The target is the ribonuclease VapC from Methylobacterium, and the binder is a 91-residue minibinder.

Target sequence: MSRIYCDTNILLPAFVKEAESLRIEAWLHDPAVQPVLSDLVVLEFSATLSRLVRERRAKVDEAREVVRVFTIWRQARGRPLTITRQMFALARIIVEDATLGVRGPDALHLALLQVTGLPFATFDARLARAAAGLGLTTMEPPPL

Starting binder sequence: SDEYELEVKFEYDGDEYDLKVEYDASDADFPHRVRKEVKVKDSDGDEDYTASISIFDGPFEDNIVIVVLDLKDKDGNIVHEHDGILKAKKL

In silico complex, binder last:
Amino acid sequence: MSRIYCDTNILLPAFVKEAESLRIEAWLHDPAVQPVLSDLVVLEFSATLSRLVRERRAKVDEAREVVRVFTIWRQARGRPLTITRQMFALARIIVEDATLGVRGPDALHLALLQVTGLPFATFDARLARAAAGLGLTTMEPPPL
Amino acid sequence: SDEYELEVKFEYDGDEYDLKVEYDASDADFPHRVRKEVKVKDSDGDEDYTASISIFDGPFEDNIVIVVLDLKDKDGNIVHEHDGILKAKKL
């Protein structure tokens, strides 16, 4: 069983139909995959669904249902990762490095990864490049 | 066709409910959701409720679904929620 830190954009296709849905569903069905999620990812998931409603890409009741589905799924399959004061302190150093060009939430993801050493799954190419630039391990779910 | 049966059991306000729901997985709309409504009554037969049941073919093993249930009174108010992971029986 391989623990992998997952941000919202790698998980979202399993809950909102889009181009990568079948790939991510198959990946998350693999019992060798152990998704790791922080409360930051949980917050960002809800924020993403709220944005889809504001953009008229989802109805309010649909977004509410998807958040409930995600809650049930992450309680059954997800491993929680606690955010510590050390991680916030590291994130501040990361965000202050102008050469990385990352915002606070992204810097917190990177700090989490620095502390834990977990491989990182994301569809955010900028964040993946920042992680690689810090010497962190990134991975892509296998293609279908 | 891709027909299944679910049994959803829950308790609300001292009553036990046991709902059997048939659905066709090919009817899914957003995102892999099939929605059903079932009329139910309390144990005395005095109160009418509607169970709005959304079935999600989520990132689990085959025939494992996530169910999101809203129990509504006759005025449409949600009086109870029941969410869970269930195994659907293929028909």
């Amino acid at each position: 069983m391989s623990r992998i830190y997952c941000d919202t954009n790698i998980l979202l296709p399993a809950f909102v139909k889009e181009a990568e849905s079948l790939r991510i569903e198959a990946w998350l069905h693999d019992p060798a995959v152990q998704p790791v999620l922080s409360d930051l990812v949980v917050l960002e998931f809800s924020a993403t669904l709220s944005r889809l409603v504001r953009e008229r890409r989802a109805k309010v009741d649909e977004a509410r249902e998807v958040v409930r589905v995600f809650t049930i799924w992450r309680q059954a399959r997800g491993r929680p990762l606690t955010i510590t004061r050390q991680m916030f302190a590291l994130a501040r150093i990361i965000v202050e490095d102008a050469t990385l060009g990352v915002r606070g939430p992204d810097a917190l993801h990177l700090a989490l990864l620095q502390v834990t050493g977990l491989p990182f799954a994301t569809f955010d190419a900028r964040l993946a490049r920042a992680a690689a630039g810090l010497g962190l391990t990134t991975m892509e779910p296998p293609p279908l | 066709s891709d027909e299944y049966e679910l049994e959803v059991k829950f308790e609300y306000d001292g009553d036990e409910y046991d709902l059997k729901v048939e659905y066709d997985a090919s009817d899914a709309d957003f995102p892999h959701r099939v929605r059903k409504e079932v009329k139910v009554k309390d144990s005395d037969g005095d109160e009418d409720y509607t169970a709005s049941i959304s079935i999600f073919d989520g990132p689990f093993e085959d025939n494992i679904v996530i169910v999101v249930l809203d129990l509504k009174d006759k005025d449409g108010n949600i009086v109870h929620e029941h969410d869970g992971i269930l195994k659907a029986k293929k028909l």

The site is mostly helical. It offers nonpolar side chains (target F15, V16, V66, V69, I72 and W73) alongside acidic ones (E25, D61, E62 and E65) and basic ones (K17, R68 and R77). The binder meets it with several strands and their loops. All structures and binding outcomes here are computed, and none has been tested experimentally.

## Mutant 1: P31L and E81Q

Binder loop residue P31 packs on target F15, V16 and V66, while E81, on a strand, forms a salt bridge with target R64 and rests against R68. Applied to the starting design, P31L and E81Q yield a predicted tighter binder, which becomes the running best.

L31 touches target V16, E62 and V66, and the neighboring binder residues A28 and F30 gain hydrogen bonds to target K17. Q81 only grazes R68, and the salt bridges to R64 disappear. Leucine may seat the loop better, though this pair alone cannot assign the credit.

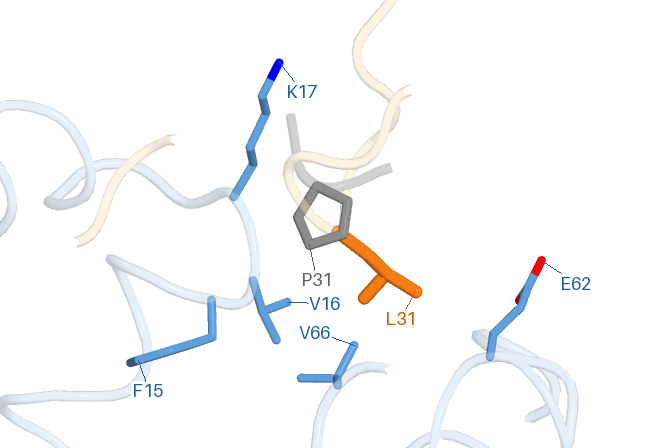
Binder P31L near target F15, V16, K17, E62 and V66, with the old side chain gray, the new one orange and target residues blue. Here and below, any dashes link polar atoms that lie close in one sampled model; a bond that most other predictions lack is treated as absent in the text.

## Mutant 2: E61P

Binder E61 sits in a loop and forms a salt bridge with target R77. With E61P, the model suggests a better binder than the running best, and the mutation is kept.

P61 gives up the salt bridge and packs on target H29. That contact and a more restricted backbone probably outweigh an exposed charge pair.

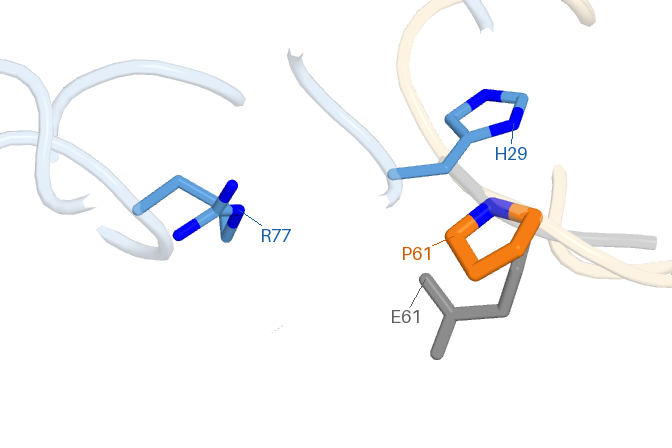
Binder E61P with target H29 and R77.

## Mutant 3: L31M and P61G

Binder L31 contacts target V16, E62 and V66, and P61 lies against target H29. The L31M/P61G variant is predicted to bind the target far worse and is dropped.

M31 retains only V66. G61 makes a backbone hydrogen bond to H29, while binder F60 loses its own. Both new residues are more flexible, which may loosen both loops, but their shares cannot be separated.

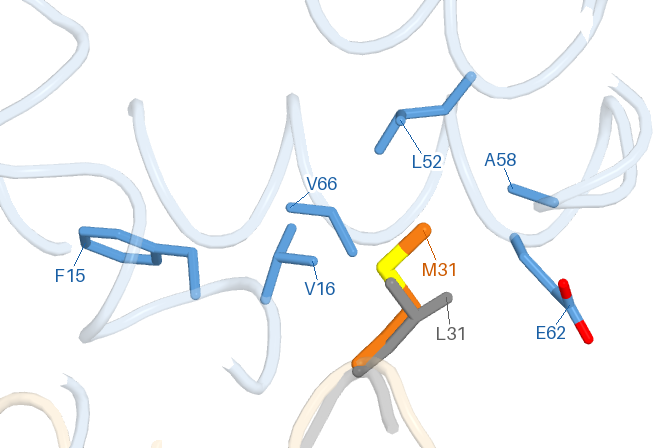
Binder L31M with target F15, V16, E62 and V66.

## Mutant 4: L31R and R35W

Binder L31 again starts against target V16, E62 and V66, and strand residue R35 pairs with target D61. Judged against the running best, the L31R/R35W variant's modeled hold is far looser, so neither mutation stays.

R31 keeps E62 and V66 and adds a salt bridge to target E65, while W35 finds no lasting contact. Placing a charge against nonpolar V66 may cost more than the bridge returns, and the bulky tryptophan could also contribute.

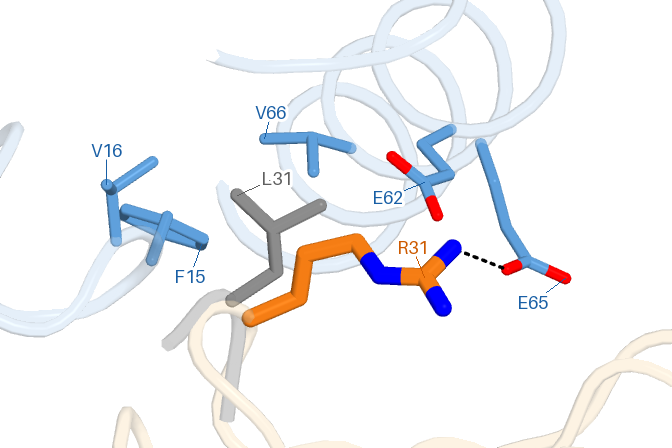
Binder L31R with target F15, V16, E62, E65 and V66.

## Mutant 5: P59L and Q81E

Binder loop residue P59 packs on target F15 and W73, and Q81 on target R68. Together, P59L and Q81E yield a predicted tighter binder and are carried forward.

L59 keeps both aromatic partners and reaches target A14, while the restored E81 forms a salt bridge with R68. Leucine plausibly fills this hydrophobic patch more completely, although either mutation could be responsible at this stage.

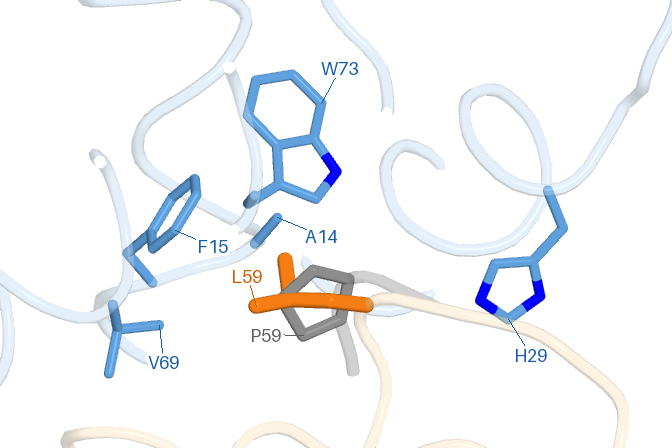
Binder P59L with target A14, F15, H29, V69 and W73.

## Mutant 6: L59S and L69H

Binder L59 covers target A14, F15 and W73, whereas strand residue L69 only brushes target R68. With L59S and L69H, the prediction is a far poorer binder than the running best, and both are discarded.

The model cannot place this mutant reliably, so there are no new contacts to read. A small polar serine would leave the aromatic patch poorly covered, but an effect of the histidine cannot be excluded.

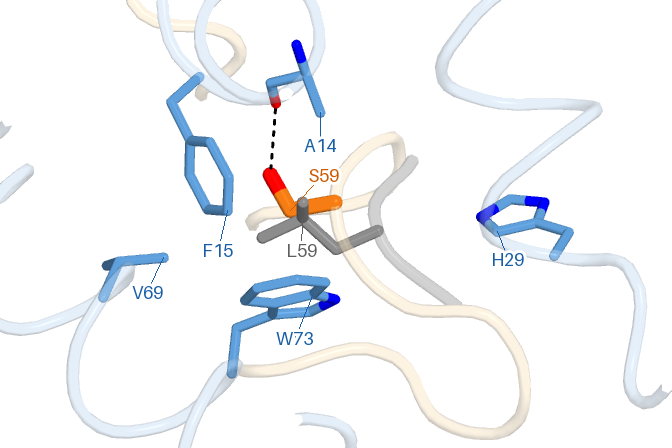
Binder L59S with target A14, F15, V69 and W73.

## Mutant 7: S54D and F56Q

On one binder strand, S54 hydrogen-bonds to target E65 and F56 packs on target V69. The S54D/F56Q variant is expected to bind worse and is not kept.

D54 puts a negative charge beside E65, and Q56 still touches V69 but with a polar side chain. Charge repulsion and weaker hydrophobic packing are both plausible causes.

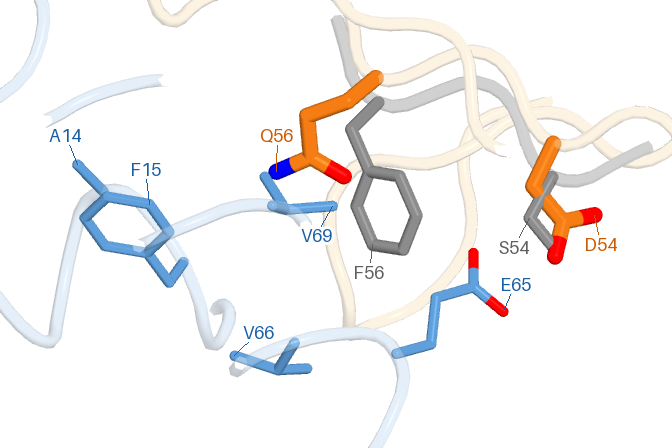
Binder F56Q and S54D with target F15, E65, V66 and V69.

## Mutant 8: I66A and E81N

Binder strand residue I66 packs on target V69, I72 and W73, and E81 pairs with target R68. The I66A/E81N variant's computed hold is neither firmer nor looser, and the running best stands.

A66 reaches only I72, and N81 hardly meets R68. Binder F56 gains contact with target E65, but the contacts do not explain why these losses cost so little.

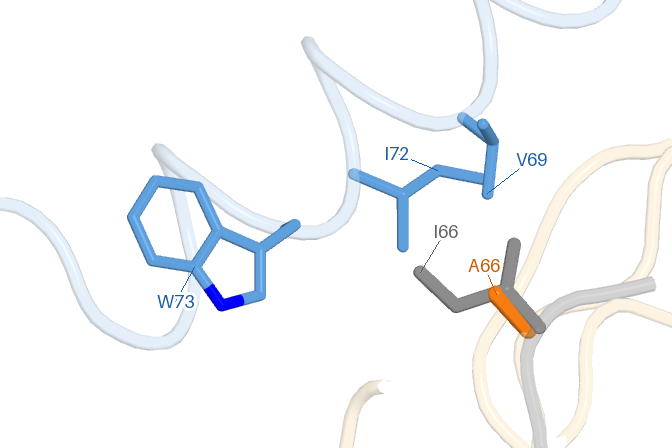
Binder I66A with target V69, I72 and W73.

## Mutant 9: F30I and S54N

Binder loop residue F30 packs on target R57 and A58 and shares a backbone hydrogen bond with K17. Binder S54 hydrogen-bonds to target E65. F30I and S54N yield a binder predicted to match the running best and are not adopted.

I30 loses the packing but keeps the backbone bond, which may matter more than the ring. N54 rests against E65 without a hydrogen bond, suggesting that a neutral side chain is enough here.

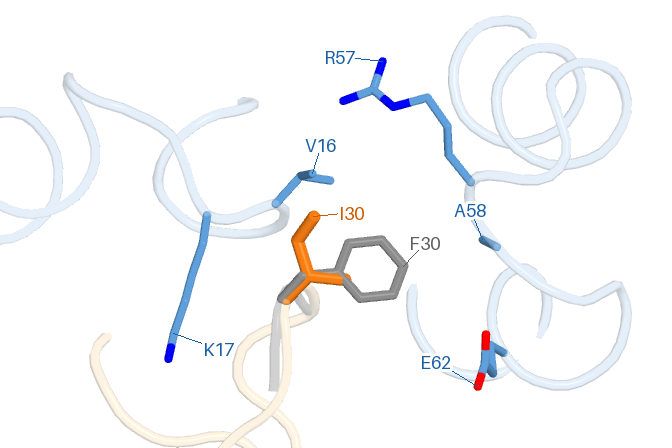
Binder F30I with target V16, K17, R57, A58 and E62.

## Mutant 10: L31P and H32N

Binder L31 now packs on target E62 and V66. Strand residue H32 lies against target F15, V16 and K17 and hydrogen-bonds to E25 and the P13 backbone. With L31P and H32N, the model points to a poorer binder, and the running best is unchanged.

P31 keeps leucine's partners, while N32 loses P13 and F15. The backbone bond between binder F30 and target K17 also disappears, perhaps because proline reshapes the loop.

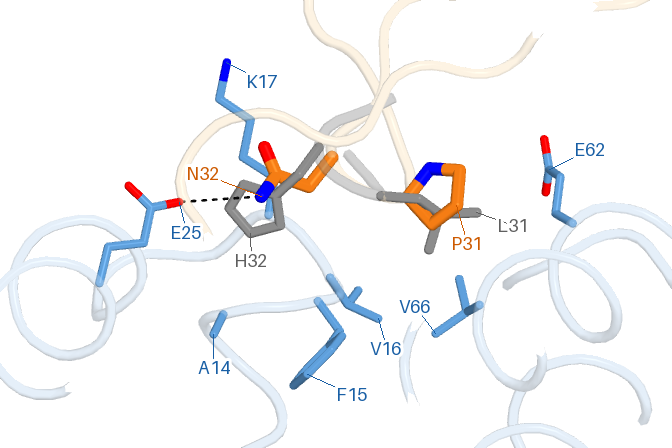
Binder H32N and L31P with target F15, V16, K17, E25, E62 and V66.

## Mutant 11: F56I

Binder F56 packs on target V69. The F56I variant is predicted to bind about as well and is not carried forward.

I56 makes the same contact, so an aliphatic side chain appears to serve as well as an aromatic one.

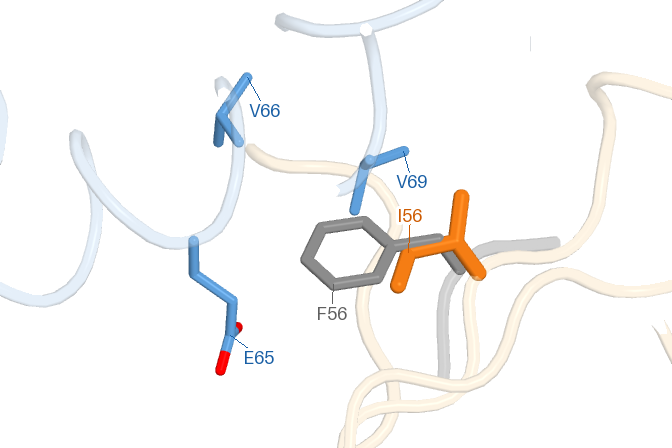
Binder F56I with target E65, V66 and V69.

## Mutant 12: L59V and L69F

Binder L59 contacts target A14, F15 and W73, and L69 is at the fringe of target R68. Against the running best, the L59V/L69F variant's predicted hold is looser, and it is set aside.

V59 and F69 have the same partners as before, though binder E81 stops packing on R68. The contacts explain little. The shorter valine may fill the patch less well, but position 69 also changes, as it does in mutant 6.

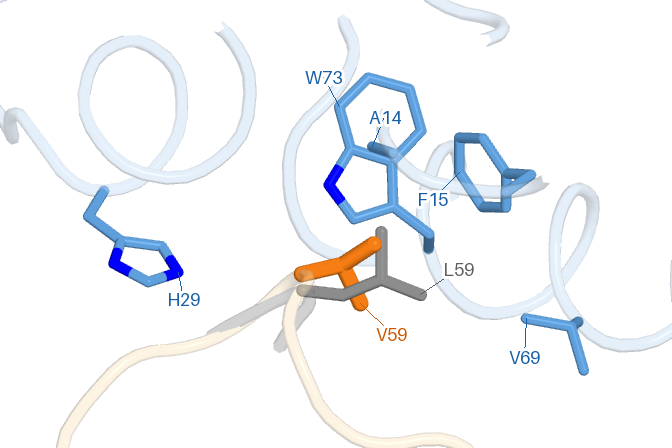
Binder L59V with target A14, F15, V69 and W73.

## Mutant 13: G58K and P61V

In the same binder loop, G58 makes a backbone hydrogen bond to target H29 and P61 packs on it. G58K and P61V yield a binder computed to be equivalent to the running best, which stays in place.

K58 keeps the bond and adds contact with target E25, and V61 still packs on H29. Valine is also nonpolar and restricts the backbone, so it may stand in for proline.

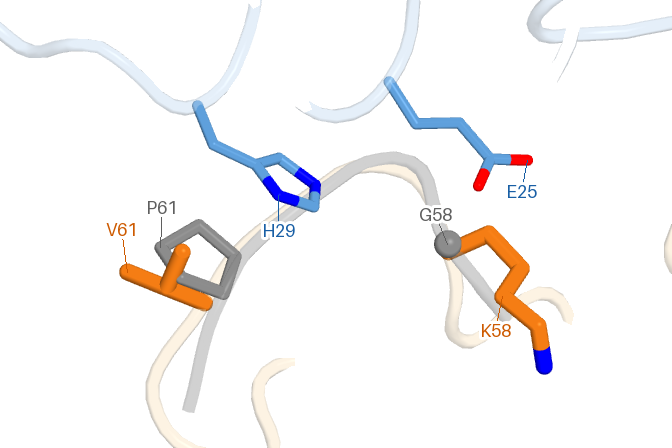
Binder G58K and P61V with target E25 and H29.

## Mutant 14: F30L and R35A

Binder F30 touches target R57 and A58 and bonds to the K17 backbone, while R35 forms salt bridges with target D61 and E65. With F30L and R35A, the prediction is on par with the running best, and neither is retained.

L30 keeps the backbone bond and packs on V16, K17 and R57. A35 has no stable partner. Unless leucine compensates, these salt bridges seem dispensable, which casts more suspicion on L31R or the tryptophan's bulk in mutant 4.

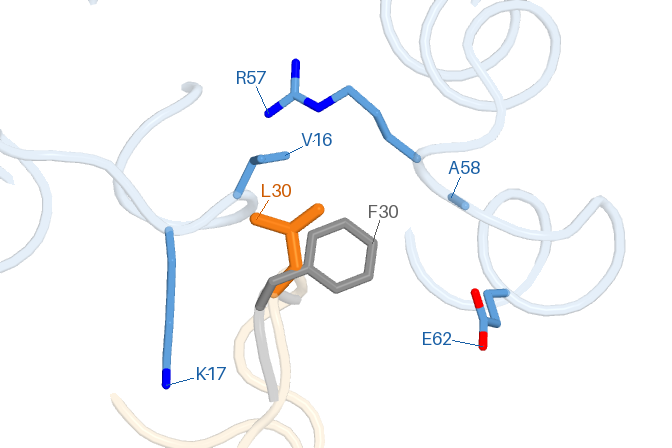
Binder F30L with target V16, K17, R57, A58 and E62.

## Mutant 15: H32N

Binder H32 contacts target P13, F15, V16, K17 and E25. The H32N variant is expected to bind about as well and does not replace the running best.

N32 only skims target A14, K17 and E25, so histidine's contacts apparently add little. This implicates L31P in mutant 10, alone or in combination with H32N.

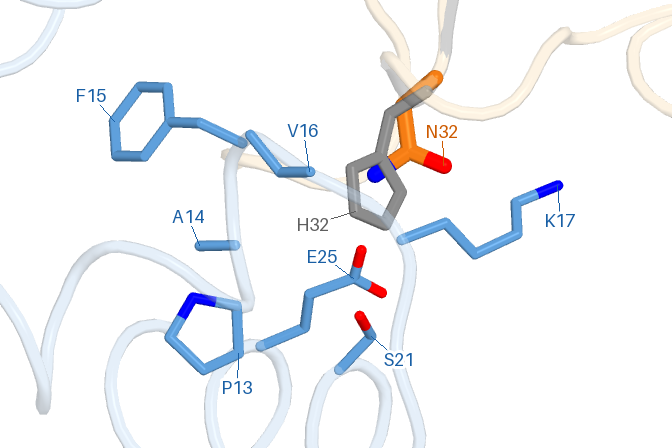
Binder H32N with target P13, F15, V16, K17 and E25.

## Mutant 16: D29L

Binder strand residue D29 sits near the like charge of target E62. Judged against the running best, the D29L variant's modeled hold is looser, so aspartate stays.

L29 removes the apparent repulsion but scarcely reaches target K17, and binder F30 loses contact with target R57. Small contacts appear elsewhere, leaving the result largely unexplained. Aspartate may help shape the adjoining loop.

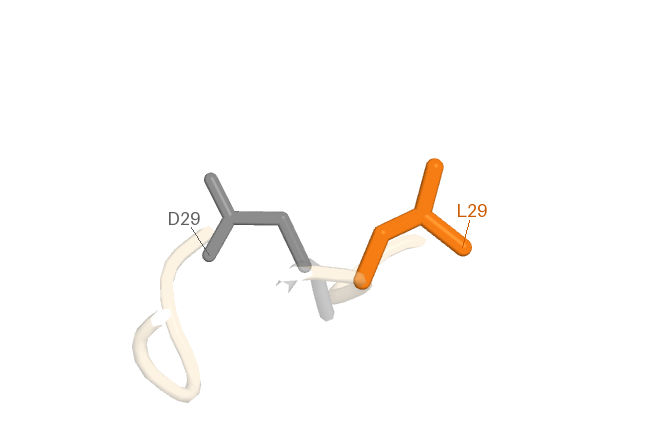
Binder D29L, with no target residue close enough to be drawn.

## Mutant 17: E81Q

Binder E81 packs on target R68 and forms a salt bridge with it. E81Q yields a binder predicted to equal the running best and is not adopted.

Q81 keeps the packing without the bridge. The charge therefore seems to matter little, which credits P59L for the gain in mutant 5 and points to P31L in mutant 1.

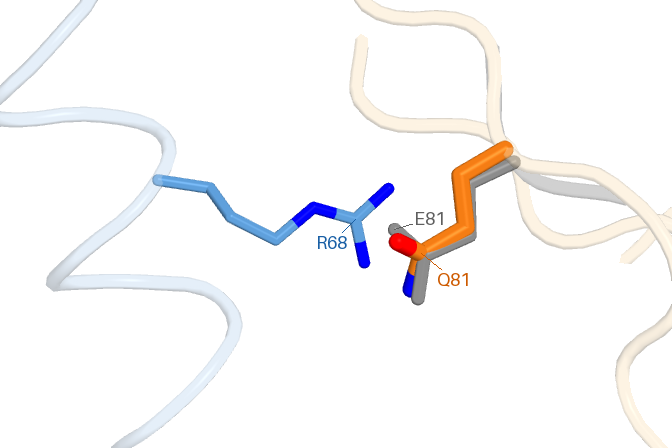
Binder E81Q with target R68.

## The final design

The overall best is mutant 5, which differs from the start by P31L, P59L and E61P. It is predicted to bind far better than the starting design, and its interface is modeled with confidence.

Final binder sequence: SDEYELEVKFEYDGDEYDLKVEYDASDADFLHRVRKEVKVKDSDGDEDYTASISIFDGLFPDNIVIVVLDLKDKDGNIVHEHDGILKAKKL

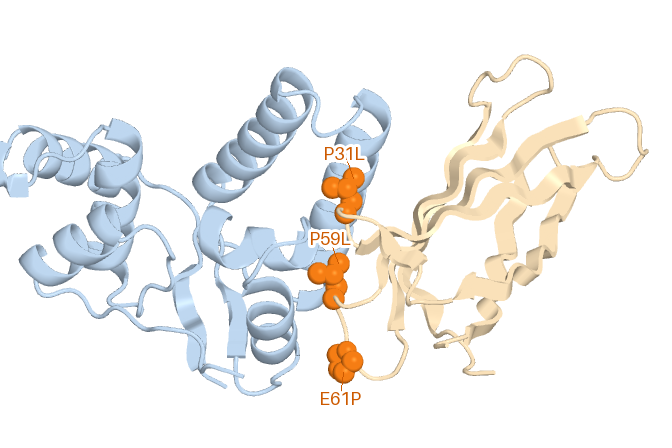
The final complex, with the target pale blue, the binder pale orange and the side chains that differ from the start as orange spheres.

## What this target wants

The predictions favor well-fitted nonpolar side chains in two binder loops: leucine at 31 against target V66 and E62, leucine at 59 over target A14, F15 and W73, and proline, or possibly valine, at 61 against target H29. They also favor keeping D29 and the backbone bond from position 30 to target K17. Position 56 accepts phenylalanine or isoleucine, and 54 a small neutral residue.

Binder positions 30, 32, 35, 66 and 81 tolerate some substitutions, and the salt bridges from 35, 61 and 81 appear expendable. Binder R33, F60 and D83 also contact the target but are never varied.

The predictions disfavor leucine at 29 and proline at 31. With less certainty, because they appear only in pairs, they also count against methionine or arginine at 31, tryptophan at 35, an acid at 54 beside target E65, glutamine at 56, smaller residues at 59, glycine at 61, and histidine or phenylalanine at 69.